Mutating a nanobody against an NTF2 family protein

The surface covered by the starting nanobody is a largely hydrophobic helical face, edged by charged residues and neighboring strands and loops. It belongs to a nuclear transport factor 2 family protein from Pseudomonadota. All structures here are modelled, and each effect on binding is a computed judgment of the predicted interface, not a measurement.

Target: MYRRSLLAPLLLALAFTLSACGKADPQAQLEAAVQKLQDNLEAKDTSAVIDQLDAGFQAQDGLDRDWARKTMTLMFLRYASVKVIAVTRKSSIDPTAPQSGLTQAQVLVTGAQGLIPERAEPYSVKLEWRYVSDDWKLTRLSWD

Starting nanobody: EVQLVESGGGLVQAGGSLRLSCVASGIKIRAFMIAWYRQPPGNERDWVATIFFGAIDYADSVKGRFTVSRDNAKNTLYLQMNSLEPEDTATYYCWDETNKIWGQGTLVTVSS

A model of the two together, with the target as the first chain:
């Protein structure tokens, strides 16, 4: 017997009871959707990123899913690698509208030649999400 | 409906400086891949620099001498050209890579 913690059985039992509910916590699902978006961007997988966008997706200034597709296509053709560095990233669910999620982040994006520390200022990014059919879809993107 | 209008070209002595402007309409330049190209007399257009979401890349021939900047409130892209050489003589163009739109160009002449 090489594990002597008397608290380990209690913590395992608590974990089992939480898992018995059968569904992932909506907050955890939102965090996973945000991480999936970052992973798909870094994989340069245009189709996978577009699949995370709601059919009515809009970015600021009237930009839409077509702009997003064209922009990613150009970025992925131009750069051999893409890294998204989230200096900060926080997601929350609206307590009065539990199908509405928000992600606020400060991000830096680098290519194969490395832009960091060449950029003085991260981008402030705001993502709005909607929970539909057991999945979080991105409905709105804005940045400064 | 996208238009790019360059200005600021002119005659300058070797070693001098010049600032070019590219004013955009129909798009917000912060969301598009925008580039500077130049066409020397009798030659093809050569890439100079590109800006995309704050990522800036330069042709080797202009690194350290040329600087791209952007004013989002004025929807304007700038090319600051320092230490100009006669080889920099060209018509300078702004290019929207996303929509495949050229500006009209502005002529820069660098004399010896």
């Amino acid at each position: 017997m090489y594990r002597r913690s008397l608290l380990a059985p209690l913590l395992l039992a608590l974990a089992f009871t939480l898992s018995a509910c059968g569904k992932a916590d909506p907050q955890a699902q939102l965090e996973a959707a945000v991480q999936k978006l970052q992973d798909n961007l870094e994989a340069k997988d245009t189709s996978a990123v577009i699949d995370q966008l709601d059919a009515g997706f809009q970015a600021q200034d009237g930009l839409d899913r077509d702009w997003a597709r064209k922009t990613m296509t150009l970025m992925f053709l131009r750069y051999a690698s893409v890294k998204v560095i989230a200096v900060t990233r926080k997601s929350s669910i609206d307590p009065t509208a539990p199908q509405s999620g928000l992600t606020q982040a400060q991000v830096l994006v680098t290519g194969a030649q490395g832009l960091i520390p060449e950029r003085a200022e991260p981008y402030s990014v705001k993502l709005e999400w909607r929970y539909v059919s057991d999945d979080w879809k991105l409905t709105r993107l804005s940045w400064d | 409906e996208v238009q790019l209008v360059e200005s600021g070209g002119g005659l300058v002595q070797a070693g001098g400086s010049l600032r070019l402007s590219c004013v955009a309409s129909g798009i917000k330049i912060r969301a598009f891949m925008i580039a500077w190209y130049r066409q020397p007399p009798g030659n093809e257009r050569d890439w100079v620099a590109t800006i995309f979401f704050g990522a800036i890349d330069y042709a080797d021939s202009v690194k350290g001498r040329f600087t791209v900047s952007r004013d989002n409130a004025k929807n304007t892209l700038y090319l600051q050209m320092n230490s100009l050489e006669p080889e920099d003589t060209a018509t300078y163009y702004c290019w929207d890579e996303t929509n495949k739109i050229w500006g009209q160009g502005t002529l820069v002449t660098v004399s010896s």

Numbering is sequential along each chain. Every variant is made from, and compared with, the working design, the best so far.

T50E leaves predicted affinity about level. In CDR2, threonine's hydrogen bond and packing with target R78 give way to a salt bridge, but the pose shifts and binder D57 loses its hydrogen bond to target Y79. The changes may cancel, and T50 stays.

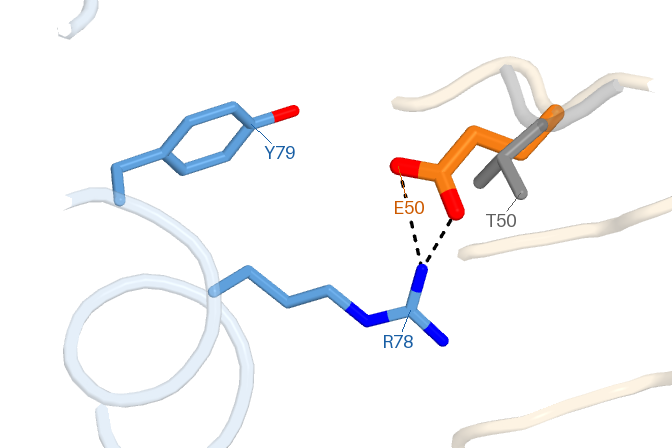
T50E beside target R78 and Y79, with the old side chain gray, the new one orange and target residues blue. Each close-up shows one of several predicted models, with close polar atoms joined by dashes; a bond that most other predictions lack is treated as absent in the text.

F53Y is predicted to destabilize the complex severely. This CDR2 phenylalanine lies against target W67, T71 and W143, its backbone bonded to Y123. Tyrosine yields no reliable model, perhaps because its hydroxyl is hard to accommodate in these largely nonpolar surroundings. F53 is retained.

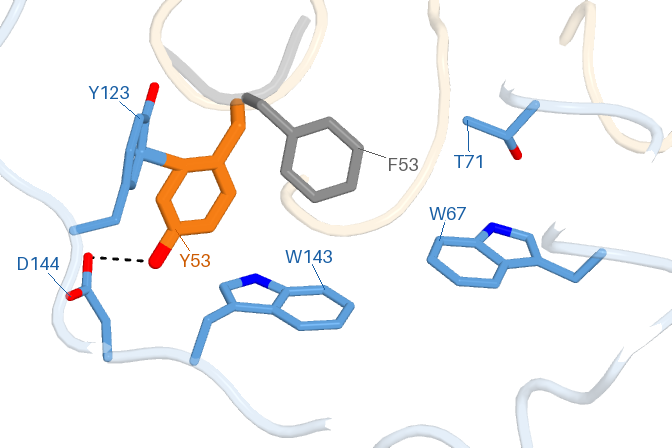
F53Y with target W67, T71, Y123 and W143.

T50D+T98F is a poorer predicted binder and is dropped. The threonines touch target R78 and, from CDR3, L74. The variant cannot be placed with confidence, and neither the short acid nor the bulky ring can be singled out.

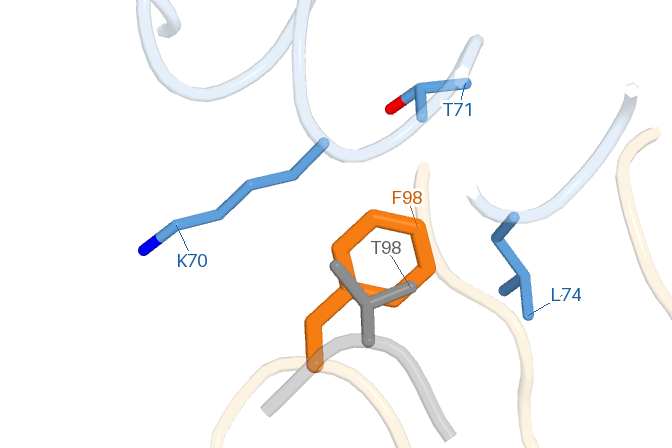
T98F with target K70, T71 and L74.

K28N makes little difference to predicted binding. The CDR1 lysine rests on target D61, whereas asparagine only grazes Q60 and D61. In a shifted pose, binder R30 and F53 gain contacts with target Y123, possibly compensating, while F53 leaves W143. K28 remains.

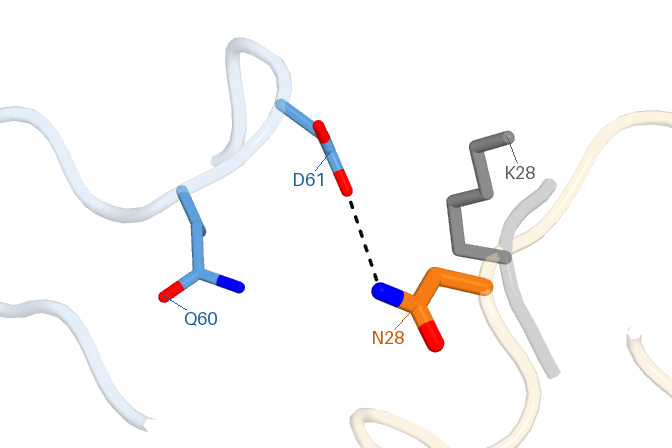
K28N with target Q60 and D61.

G54N+T98L is predicted to stabilize the complex and becomes the working design. Glycine offers only a backbone hydrogen bond to target Y123; asparagine bonds to Y123 and packs against it and P117. Leucine keeps target L74 and adds K70, whose long stem suits a nonpolar partner. Binder I56 and framework R70 pick up target E118, while F53 leaves W67 and T71. Either mutation, or both, could be responsible.

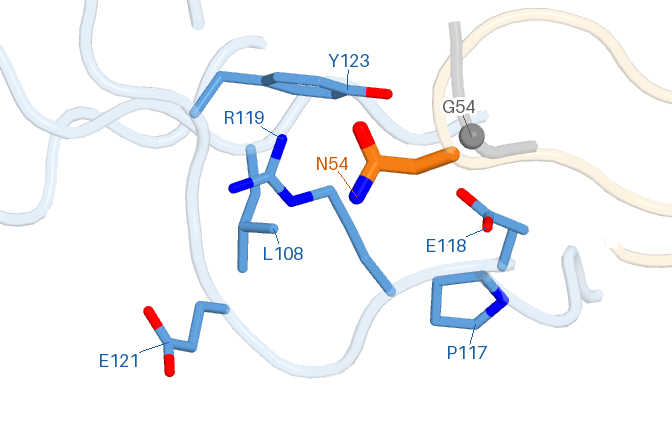
G54N with target P117, E118, E121 and Y123.

K28L is expected to hurt. Leucine still touches target D61 but cannot complement its charge, and binder R70 loses its salt bridge to target E118. Since uncharged asparagine was tolerated earlier, lost charge alone seems an incomplete explanation. Lysine stays.

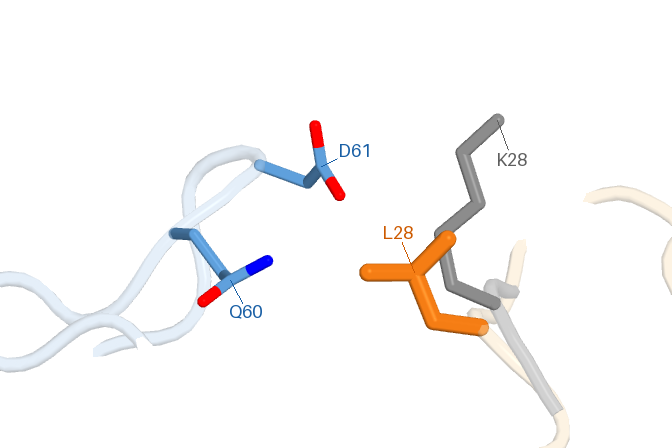
K28L with target Q60 and D61.

With F53L, predicted affinity hardly moves. Leucine trades the ring's contact with target W143 for V109 and Y123, including a backbone hydrogen bond to Y123. Binder N54's bond to Y123 and the I56 and R70 contacts with target E118 disappear. An aliphatic side chain apparently suffices here, but F53 is kept.

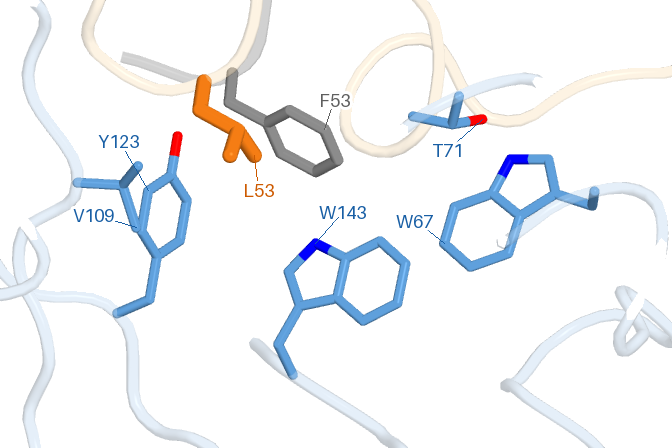
F53L with target V109, Y123 and W143.

Predicted affinity falls steeply with L98P, which is rejected. Leucine covers target K70 and L74, while proline gives no trustworthy pose. Its shorter reach and constrained backbone may both disturb CDR3.

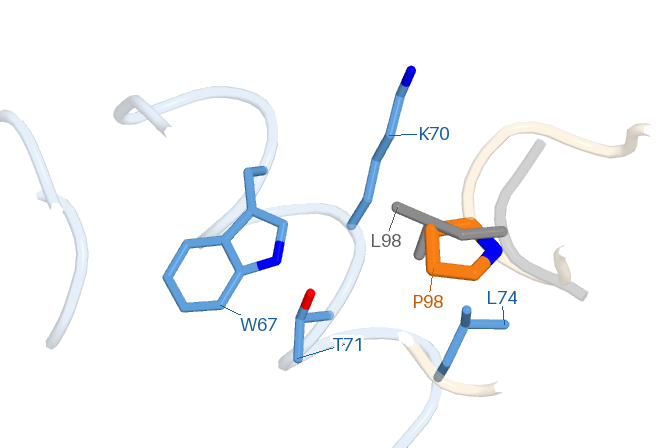
L98P with target K70 and L74.

I51R is roughly even by the score and is not adopted. The CDR2 isoleucine touches target E118, yet arginine finds no stable partner despite its opposite charge. Binder I56 and R70 also release E118, while N54 gains a backbone bond to target Y123. The E118 contacts look dispensable.

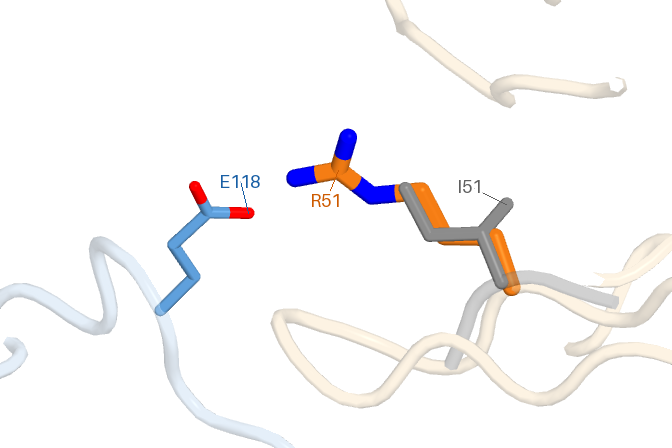
I51R with target E118.

A31L is a far poorer predicted binder. In CDR1, alanine sits against target W67 and W143 and hydrogen bonds to W67 through its backbone. Leucine produces no credible complex, suggesting too little room beside the tryptophans. A31 stays.

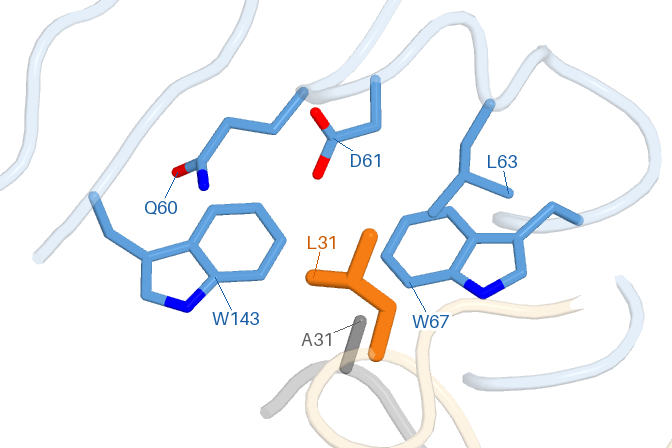
A31L with target L63, W67 and W143.

M33W is predicted to destabilize the complex. The CDR1 methionine contacts target R78; tryptophan adds L74 and M75, while binder I56 loses target E118. The wider contact does not explain the decline, though a rigid ring may fit the helix less comfortably. Methionine is retained.

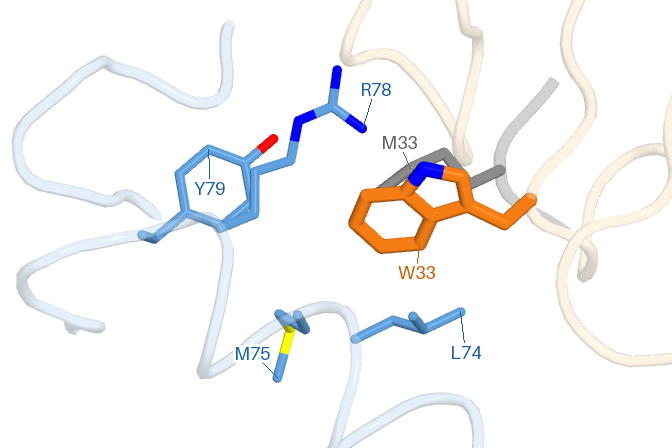
M33W with target L74, M75 and R78.

Predicted affinity rises with R30S, which joins the working design. This CDR1 arginine initially forms a salt bridge with target D61 but by now merely brushes Q60, W143 and D144. Serine hydrogen bonds to W143, packs on Y123 and bonds to it through the backbone, so a small polar residue seems to permit a closer approach. Binder F52 gains target L74, and F53 exchanges W143 for T71 and V109, although N54's bond to Y123 and I56's contact with E118 go.

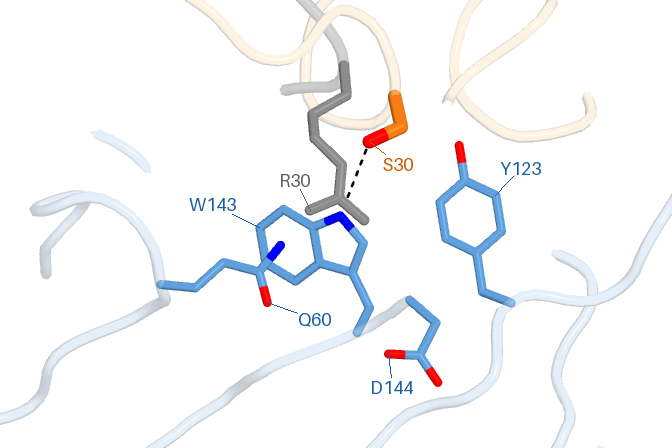
R30S with target Q60, Y123, W143 and D144.

M33V+N54Y is far inferior by the score and is discarded. Valine holds target L74 but swaps R78 for M75. Asparagine, in the current pose, packs on target L108, V109 and Y123 and bonds to the backbones of V109 and E121; tyrosine keeps only Y123 packing. Binder S30 also loses Y123. The broken hydrogen bond network is a plausible cause, but valine may contribute.

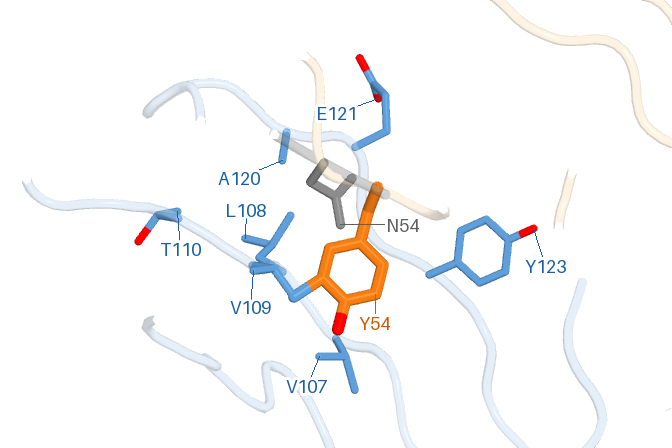
N54Y with target L108, V109, E121 and Y123.

K28N+D57N lowers predicted affinity. Binder K28's present salt bridge with target D61 becomes a hydrogen bond. In CDR2, N57 still touches target Y79 but loses aspartate's hydrogen bond to it and the salt bridge to R78. Binder S30 leaves Y123, though M33, F53 and A55 gain contacts. K28N was neutral in an earlier background, which points toward D57N without isolating it. Both charges are kept.

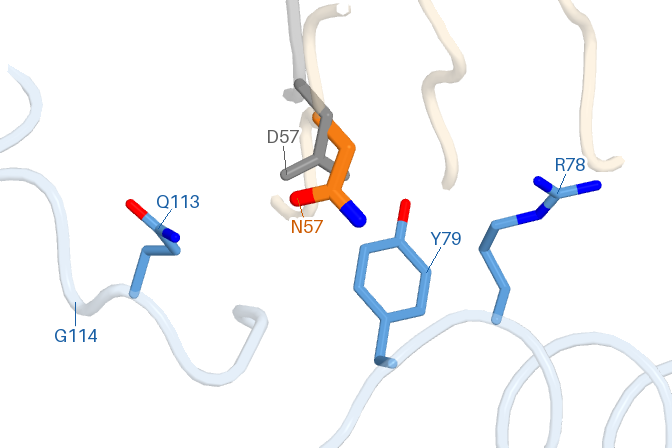
D57N with target R78 and Y79.

F52I gives a better predicted binder and is carried forward. The CDR2 ring spans target T71, L74 and M75, whereas isoleucine touches only M75. Binder N54 gains a backbone bond to target T110, while I56 and Y58 give up contacts around target L115 and P117. The smaller side chain may let the loop settle against the strand, though the contacts alone do not establish why it helps.

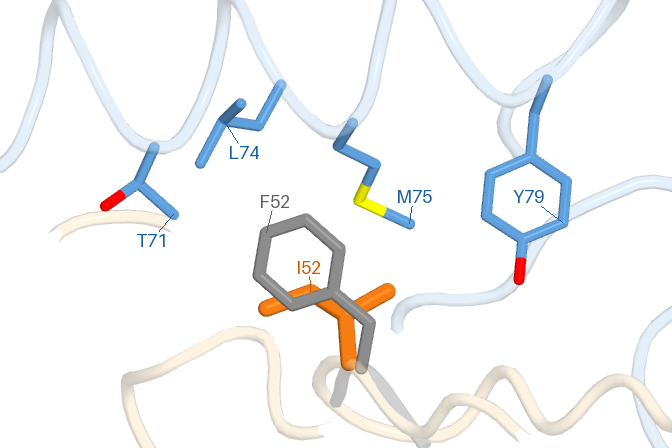
F52I with target T71, L74 and M75.

T50Q is expected to hurt badly, so threonine stays against target R78. No dependable pose emerges for glutamine. Similarly sized glutamate was tolerated earlier, so the longer side chain may need a charge to pair with R78, although the background has also changed.

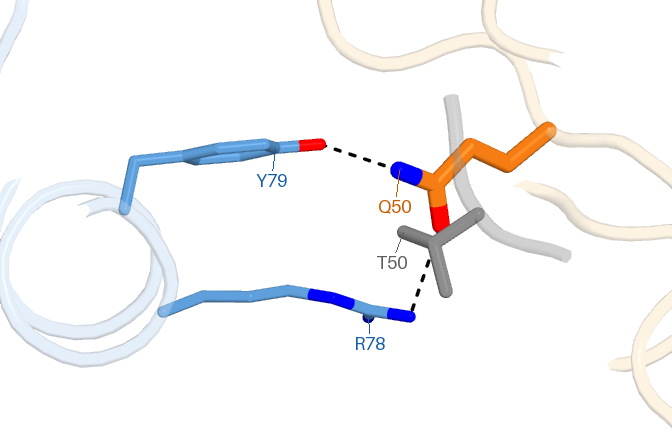
T50Q with target R78 and Y79.

A55Y sharply reduces predicted affinity and is set aside. The CDR2 alanine nestles against target Y79 and T110. Tyrosine instead contacts V109 and P117 and bonds to the V109 backbone, but the binder loses K28's salt bridge, S30's packing on target Y123 and F53's on V109. The large ring probably displaces the nanobody.

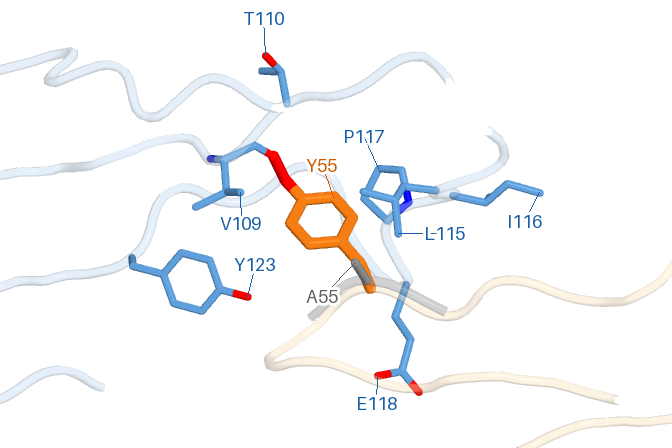
A55Y with target V109, T110 and P117, the old binder laid onto the new pose.

F53L+I56Y is a much poorer predicted binder and is not kept. Leucine retains target V109 and Y123 but gives up T71 and M75. At CDR2 position 56, isoleucine scarcely reaches target Y79, while tyrosine lies on P117. F53L was neutral before, so I56Y is suspect, but the F53 ring may matter more now that binder F52 is gone.

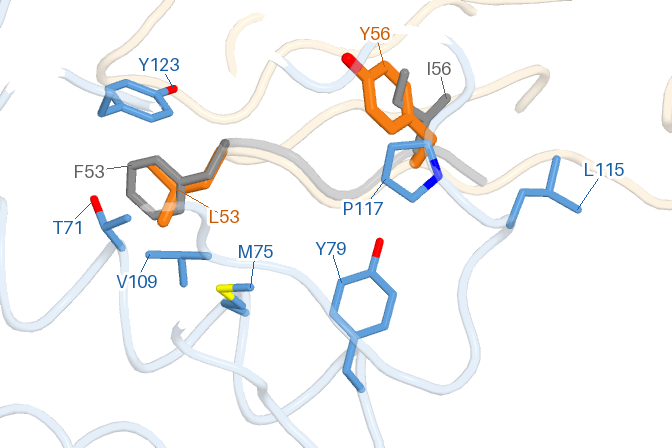
F53L+I56Y with target T71, M75, V109, P117 and Y123.

The best design overall carries R30S+F52I+G54N+T98L. It is a far better predicted binder than the start, and its interface is modelled with confidence.

Final nanobody: EVQLVESGGGLVQAGGSLRLSCVASGIKISAFMIAWYRQPPGNERDWVATIIFNAIDYADSVKGRFTVSRDNAKNTLYLQMNSLEPEDTATYYCWDELNKIWGQGTLVTVSS

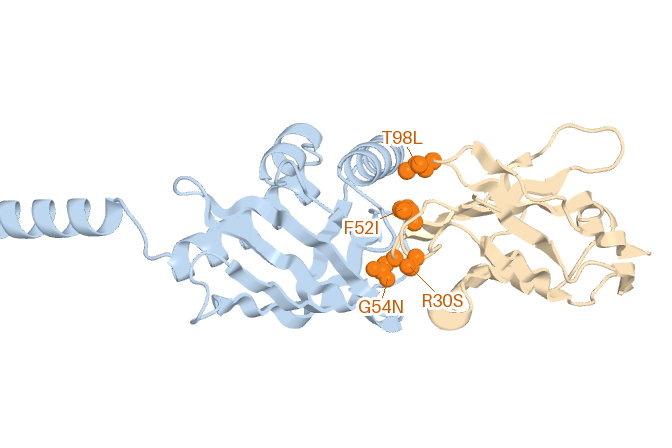
The final complex, target pale blue and binder pale orange, with side chains that differ from the start as orange spheres.

For this target, the predictions favor small residues beside the aromatic patch of W67, Y123 and W143: a hydrogen bonding serine at binder position 30 and alanine at 31. Along the helix they favor moderate hydrophobic side chains, with binder M33 on target L74 and R78, I52 on M75 and L98 on K70. Binder F32 covers target L63 and W67, though it was never varied. Binder F53 bridges helix and strands, while N54 bonds to the target backbone at V109, T110 and E121 and A55 fits beside Y79. The favored design also keeps T50 against target R78 and two salt bridges, binder K28 to target D61 and binder D57 to target R78.

The predictions argue against extra bulk at binder 31, 33 and 55, tyrosine at 53, glutamine at 50, leucine at 28 and proline at 98. Tyrosines at 54 and 56 are also doubtful, though seen only in pairs. A close fit appears to matter more than touching additional target residues.